The binder covers a patch of exposed phenylalanines, flanking charged residues and the glycine-tipped tail of the molybdopterin synthase sulfur carrier subunit from Alphaproteobacteria.

Target: MKIFYFSWVREKVGISNEDFSLPQHVTNIEQLAKFLQSKGGGYSDAFADLSVIKAAVNREHVKLDCAISENDEVAFFPPVTGG

Starting nanobody: QVQLVETGGGLVQTGGSLRLSCKASGRSFLIVIMGWFRQAPGKERDFVAKIDWFDGTTTYADSVKGRFTISRDNASNMVYLLMNNLKPEDTAVYYCAAWVLDFDNPEYDGLKQYWGQGTQVTVSS

Predicted structure:
Amino acid sequence: MKIFYFSWVREKVGISNEDFSLPQHVTNIEQLAKFLQSKGGGYSDAFADLSVIKAAVNREHVKLDCAISENDEVAFFPPVTGG
Amino acid sequence: QVQLVETGGGLVQTGGSLRLSCKASGRSFLIVIMGWFRQAPGKERDFVAKIDWFDGTTTYADSVKGRFTISRDNASNMVYLLMNNLKPEDTAVYYCAAWVLDFDNPEYDGLKQYWGQGTQVTVSS
């Protein structure tokens, strides 16, 4: 699985993307976000409040209950404030 | 990279209507928000309307509420601005704007902002 991080999510995590081995018990975006949060450090800070996190799977914007699999591309990004 | 192309501008009488269109094209991007801004001669560029690409939530400047309607077609990457009951003070160059995720440049430090070239709207009295 490829995970991308954008904007302040990226700044807090400290990397723009990573290759990630999806644990068998992680089956949707919310579970993935909680798993990443449990890694500590910048991940804990970035994913502290999931209500301000948006996600995409395979370049489509999704809700947190969206199912994921090992071959998916996932992106995490904040709500846009606009210009 | 993303390109934004506006169409539908022109000359219209006070009380008239126009519909602006903007197409986003390119590759390896995901639109997060699209919107419209306008700039009258000698003035700063002002916010008009924006739409959240996922849930369709709209925001309008107070000066256009009830007269202008923003809408989107996700399948075609199009955003529209229906302008009703136009007034001379609506005369401006109207710019399409988009905030996107750029997957070709993952080291980019935020949402990439793109602007169209603008389309002139002139409302005669």

Every structure here is modelled, so each effect on binding is a prediction, not a measurement. Numbering runs sequentially along each chain, without an antibody scheme. Each trial makes swaps in the parent, the best nanobody so far.

## Trial 1

Problem: With arginine in place of Phe103 and asparagine in place of Pro106, predicted binding matches the parent's. True or false?

Solution: False; it is worse. In CDR3, Phe103 rests against the target's Phe4, Phe6, Arg59 and Ala75, and Pro106 against Phe4. The variant has no reliable pose, perhaps because both swaps make greasy contacts polar.

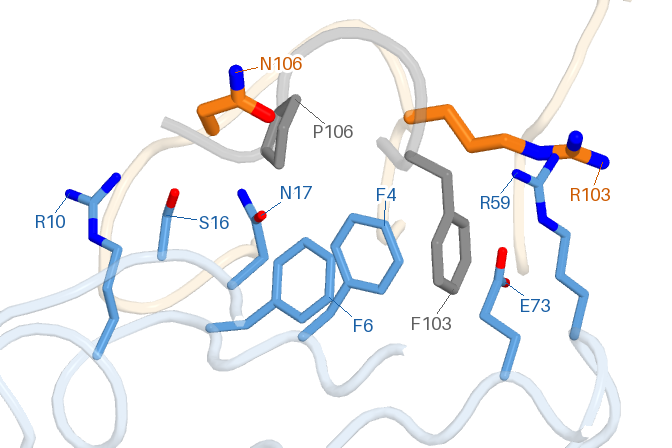
Arg103 and Asn106 laid onto the parent's pose near target Phe4, Phe6 and Arg59, with old side chains gray, new ones orange and target residues blue. Throughout, dashed lines are the polar contacts of just the one model drawn; only those that persist from model to model count as bonds in the text.

## Trial 2

Problem: Do glutamine in place of Trp99 and methionine in place of Leu101 favor binding?

Solution: They disfavor it, the model predicts. These CDR3 residues cover the target's tail (Trp99) and its Phe6 and Phe77 (Leu101). The variant cannot be placed confidently, and either swap could be responsible.

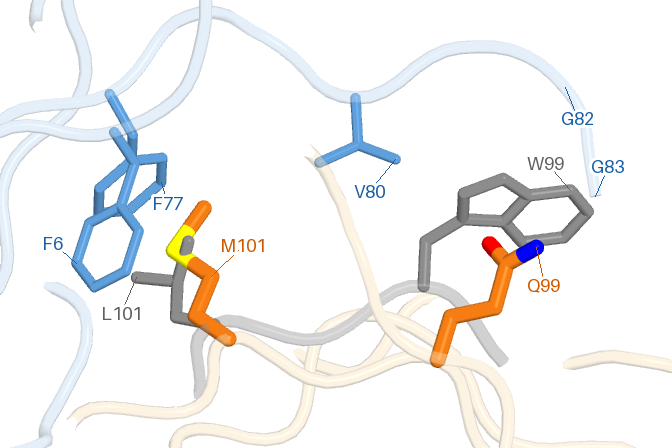
Gln99 and Met101 with target Phe6, Phe77 and Val80.

## Trial 3

Problem: Is binding impaired by glutamine in place of Ser28 and glycine in place of Asp109?

Solution: No, predicted binding is preserved. Two marginal contacts become hydrogen bonds: CDR1's Gln28 to the target's Arg59, and CDR3's Gly109 to its Ser7, backbone to backbone. Such bonds may merely replace bonds to water.

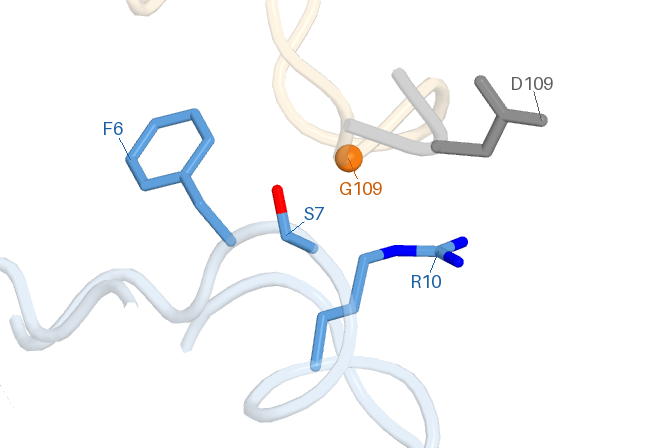
Gly109 with target Phe6, Ser7 and Arg10.

## Trial 4

Problem: Before ordering glutamate in place of Phe103, should I expect better or worse binding?

Solution: Expect worse. No dependable pose emerges. The target's Arg59 offers an opposite charge, but that apparently cannot replace a ring nestled against its Phe4 and Phe6.

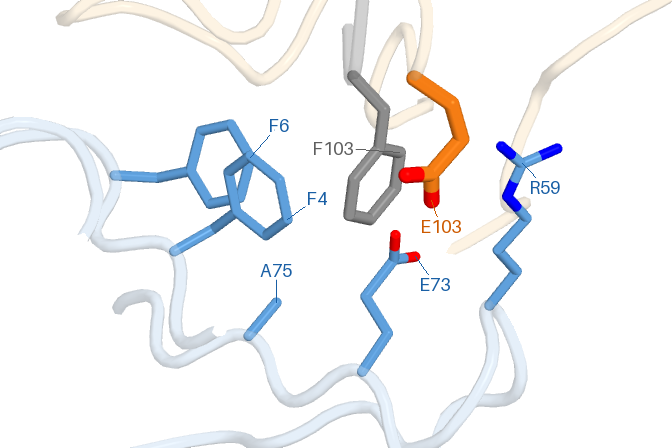
Glu103 with target Phe4, Phe6 and Arg59.

## Trial 5

Problem: Glutamine in place of Gly110 leaves predicted binding about equal. True or false?

Solution: True. Both residues only graze the target's Ser7, so the added CDR3 side chain finds little to hold.

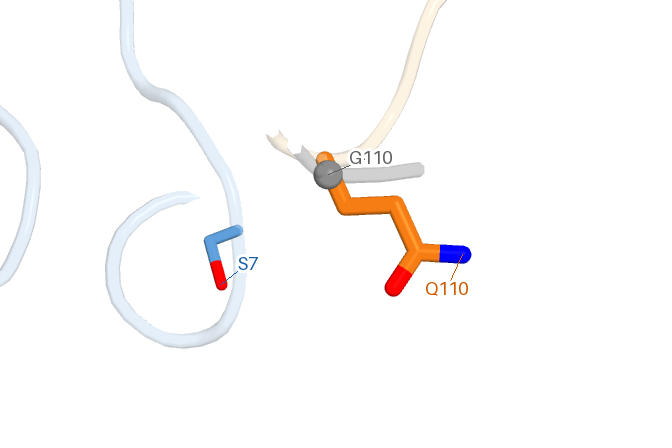
Gln110 with target Ser7.

## Trial 6

Problem: Does aspartate in place of Gly110 favor or disfavor binding?

Solution: Neither, as modelled. Unlike glycine, aspartate leans on the target's Phe6 and Ser7, hydrogen-bonds to Ser7's backbone and forms a salt bridge with Arg10. The cost of stripping water from the charges may cancel the gain.

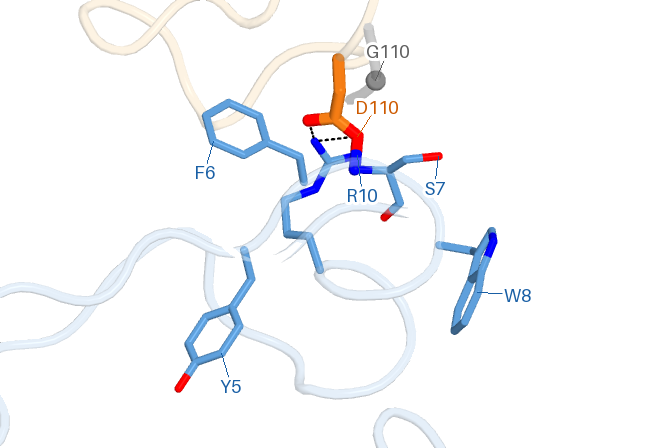
Asp110 with target Phe6, Ser7 and Arg10.

## Trial 7

Problem: Is binding impaired by glutamine in place of Phe54 and serine in place of Leu101?

Solution: Yes, severely, in the prediction. CDR2's Phe54 lies along the target's His61, Val62 and Lys63, while Leu101 covers its Phe6 and Phe77. The pose becomes uncertain, plausibly because two hydrophobic contacts go at once.

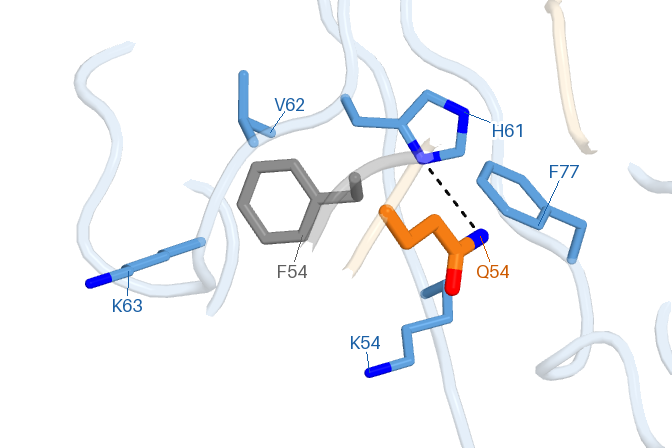
Gln54 with target His61, Val62 and Lys63.

## Trial 8

Problem: If I order tyrosine in place of Asp109, will binding be better or worse?

Solution: About the same, as computed. Aspartate skims the target's Ser7 and Arg10, whereas tyrosine settles against its Glu11. This polar edge seems to offer a ring little reward.

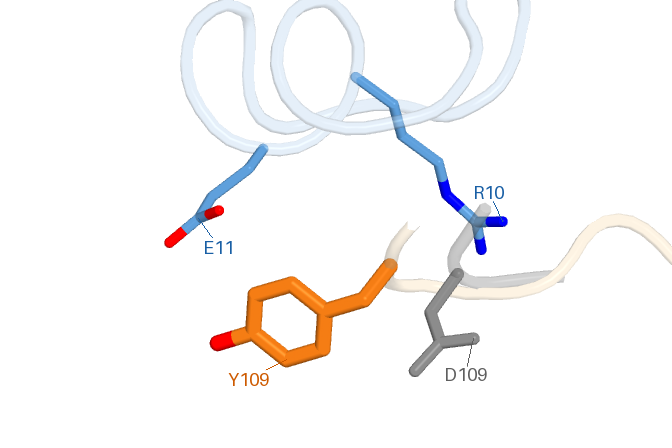
Tyr109 with target Arg10 and Glu11.

## Trial 9

Problem: Lysine in place of Phe103 binds about as well as the parent. True or false?

Solution: False; predicted binding is worse, with no trustworthy pose. Both charges now fare poorly here, suggesting that the target's Phe4 and Phe6 need a nonpolar partner.

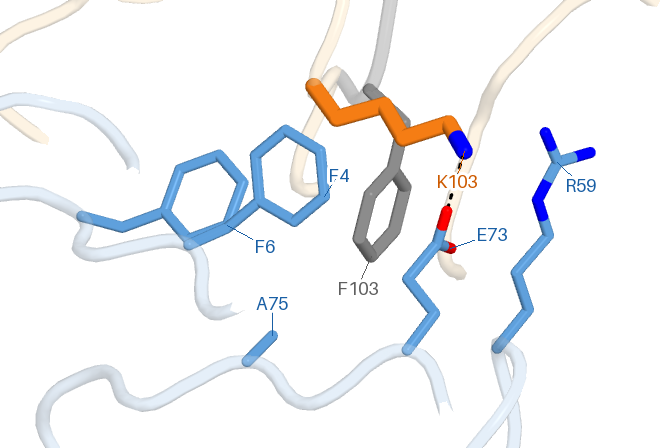
Lys103 with target Phe4, Phe6 and Arg59.

## Trial 10

Problem: Does leucine in place of Val32 favor or disfavor binding?

Solution: It strongly favors predicted binding, and this variant becomes the parent. The CDR1 residue touches the target's Phe77 and Val80 both before and after. Leucine's extra carbon and longer reach probably fill that hydrophobic space more snugly.

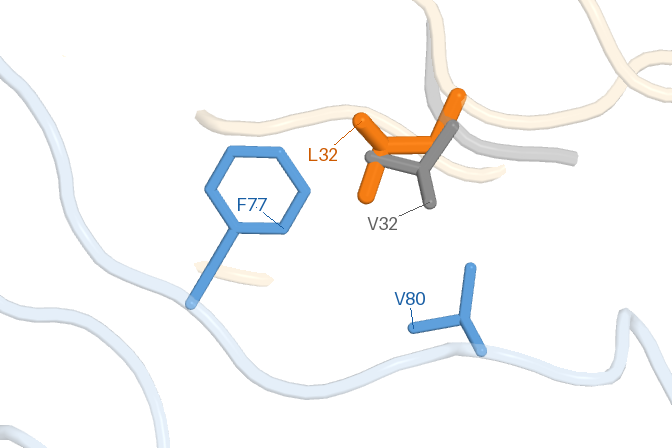
Leu32 with target Phe77 and Val80.

## Trial 11

Problem: Is binding impaired by valine in place of Pro106 and aspartate in place of Glu107?

Solution: Not at all; predicted binding is enhanced, and both swaps join the parent. Val106 sits against the target's Ser16, which proline only brushes, while position 107 loses its backbone hydrogen bond to the target's Arg10.

Nearby, the binder's Asn105 and Asp109 gain backbone hydrogen bonds to Arg10 and Ser7 respectively, and its Leu111 meets Ser7. CDR3 appears to resettle, though neither swap can be credited alone.

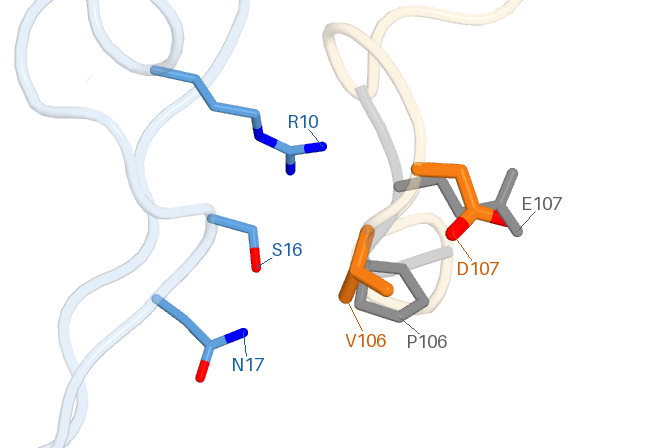
Val106 and Asp107 with target Arg10, Ser16 and Asn17.

## Trial 12

Problem: I'm considering phenylalanine in place of Leu32. Does it bind better or worse?

Solution: Far worse, by prediction. The ring keeps contact with the target's Val80 but loses Phe77. With valine apparently too small, phenylalanine looks too bulky or rigid.

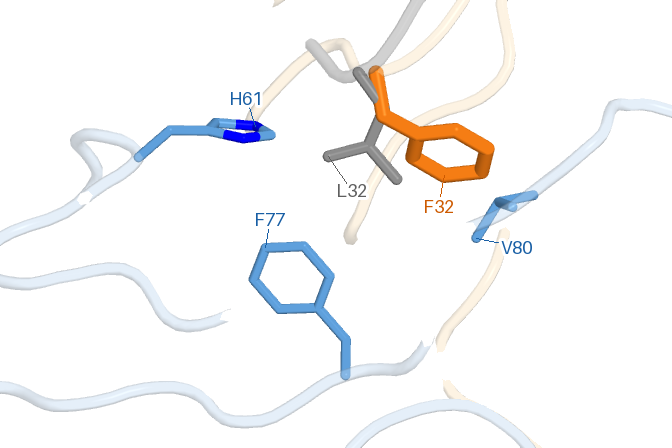
Phe32 with target His61, Phe77 and Val80.

## Trial 13

Problem: Tyrosine in place of Phe54 leaves predicted binding about equal. True or false?

Solution: True. Either ring rests on the target's His61, and the added hydroxyl seems to matter little.

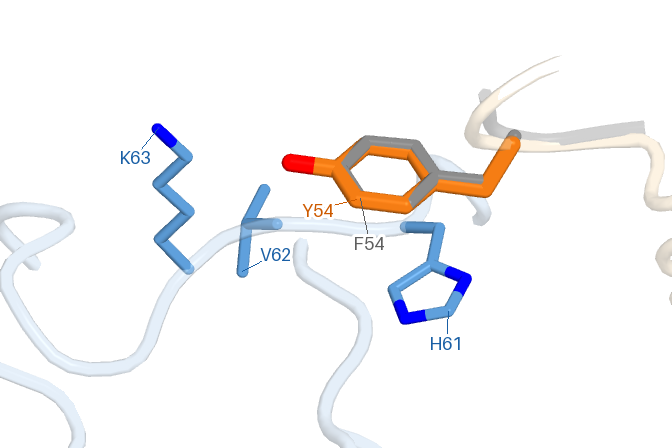
Tyr54 with target His61, Val62 and Lys63.

## Trial 14

Problem: Does asparagine in place of Asp109 favor or disfavor binding?

Solution: Neither, the model suggests. The binder's Leu111 slips off the target's Ser7, but position 109 keeps its packing and hydrogen bond there. That bond joins backbones, so it needs no side-chain charge.

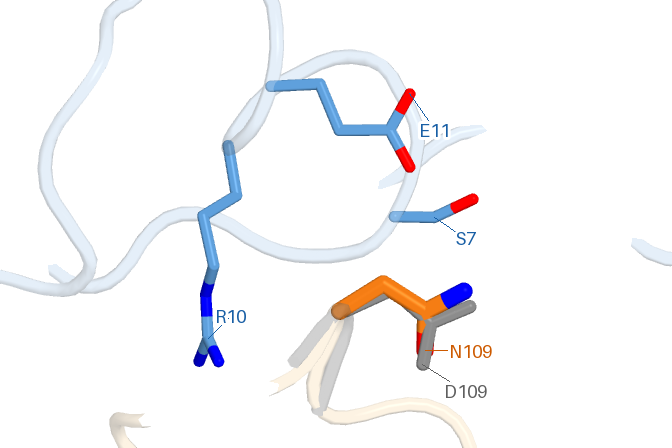
Asn109 with target Ser7, Arg10 and Glu11.

## Trial 15

Problem: Is binding impaired by serine in place of both Lys50 and Val106?

Solution: Yes, predicted binding is impaired. CDR2 loses lysine's hydrogen bond to the backbone of the target's Thr81, and Ser106 only brushes Ser16, where valine fits closely. Either shortfall could explain it.

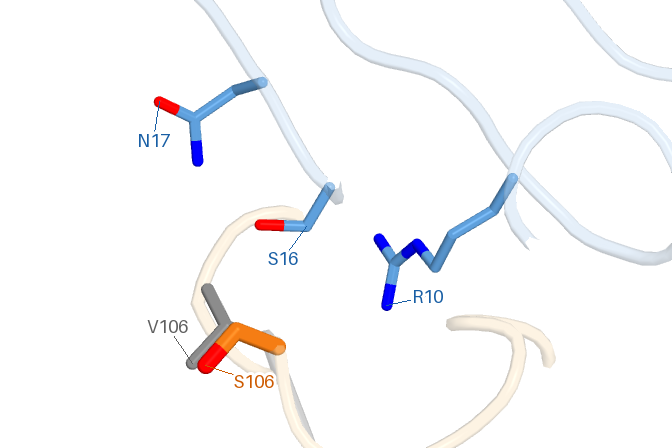
Ser106 with target Arg10, Ser16 and Asn17.

## Trial 16

Problem: Would ordering leucine in place of Asp107 and arginine in place of Gly110 get me better or worse binding?

Solution: Much worse, as computed. Both positions have little target contact before or after. However, the binder's Asn105 loses its bond to the target's Arg10, and Leu111 leaves Ser7, despite new packing by Leu30 and Trp99. A disturbed loop or added positive charge near Arg10 might be responsible.

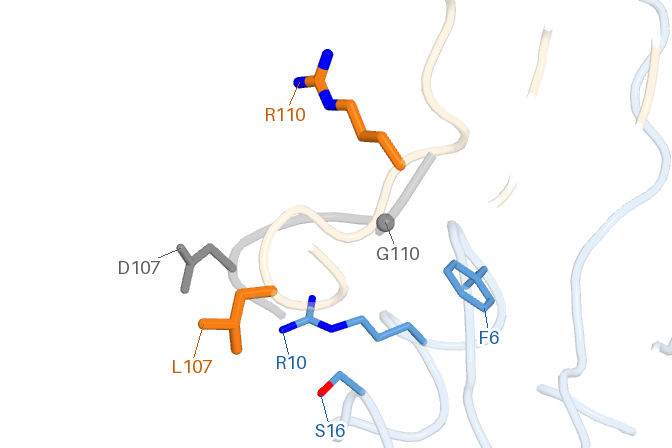
Leu107 and Arg110 with target Phe6, Arg10 and Ser16.

## Trial 17

Problem: Aspartate in place of Tyr108 binds about as well as the parent. True or false?

Solution: False; predicted binding is better, and the swap is kept. Both residues hydrogen-bond through their backbone to the target's Arg10, and the binder's Asp109 now sits near the like-charged target Glu11. These contacts do not explain the gain.

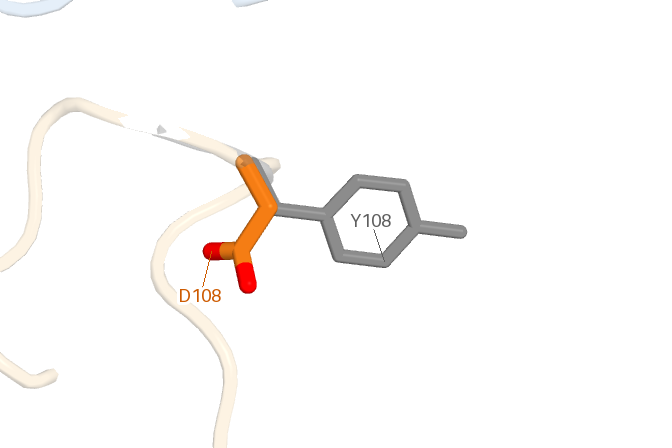
Asp108, with no target residue close enough to draw.

## The resulting design

The best design carries Leu32, Val106, Asp107 and Asp108. It is confidently posed and predicted to bind far better than the start.

Final nanobody: QVQLVETGGGLVQTGGSLRLSCKASGRSFLILIMGWFRQAPGKERDFVAKIDWFDGTTTYADSVKGRFTISRDNASNMVYLLMNNLKPEDTAVYYCAAWVLDFDNVDDDGLKQYWGQGTQVTVSS

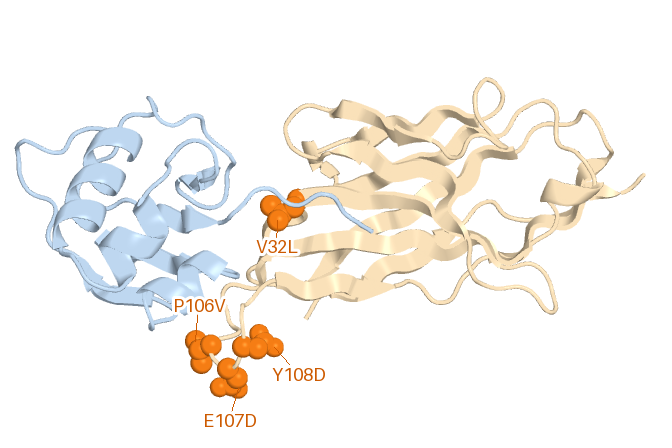
The final complex, with the target pale blue, the binder pale orange and changed side chains as orange spheres.

## What this target wants

The predictions favor a closely fitted hydrophobic core. At binder position 32, leucine suits the target's Phe77 and Val80 better than valine or phenylalanine. Phe103 covers the target's Phe4 and Phe6, and position 54 accepts phenylalanine or tyrosine against its His61. The binder's Trp99, Leu101 and Lys50 look worth keeping, although they are changed only in paired swaps.

Along the target's Ser7, Arg10 and Ser16, the models favor a CDR3 making backbone hydrogen bonds, with Val106 and Asp107 together, plus Asp108. Binder position 109 is tolerant, and extra polar contacts at 28 or 110 bring no clear predicted gain. They argue against charge at 103, a ring at 32, and Leu107 combined with Arg110.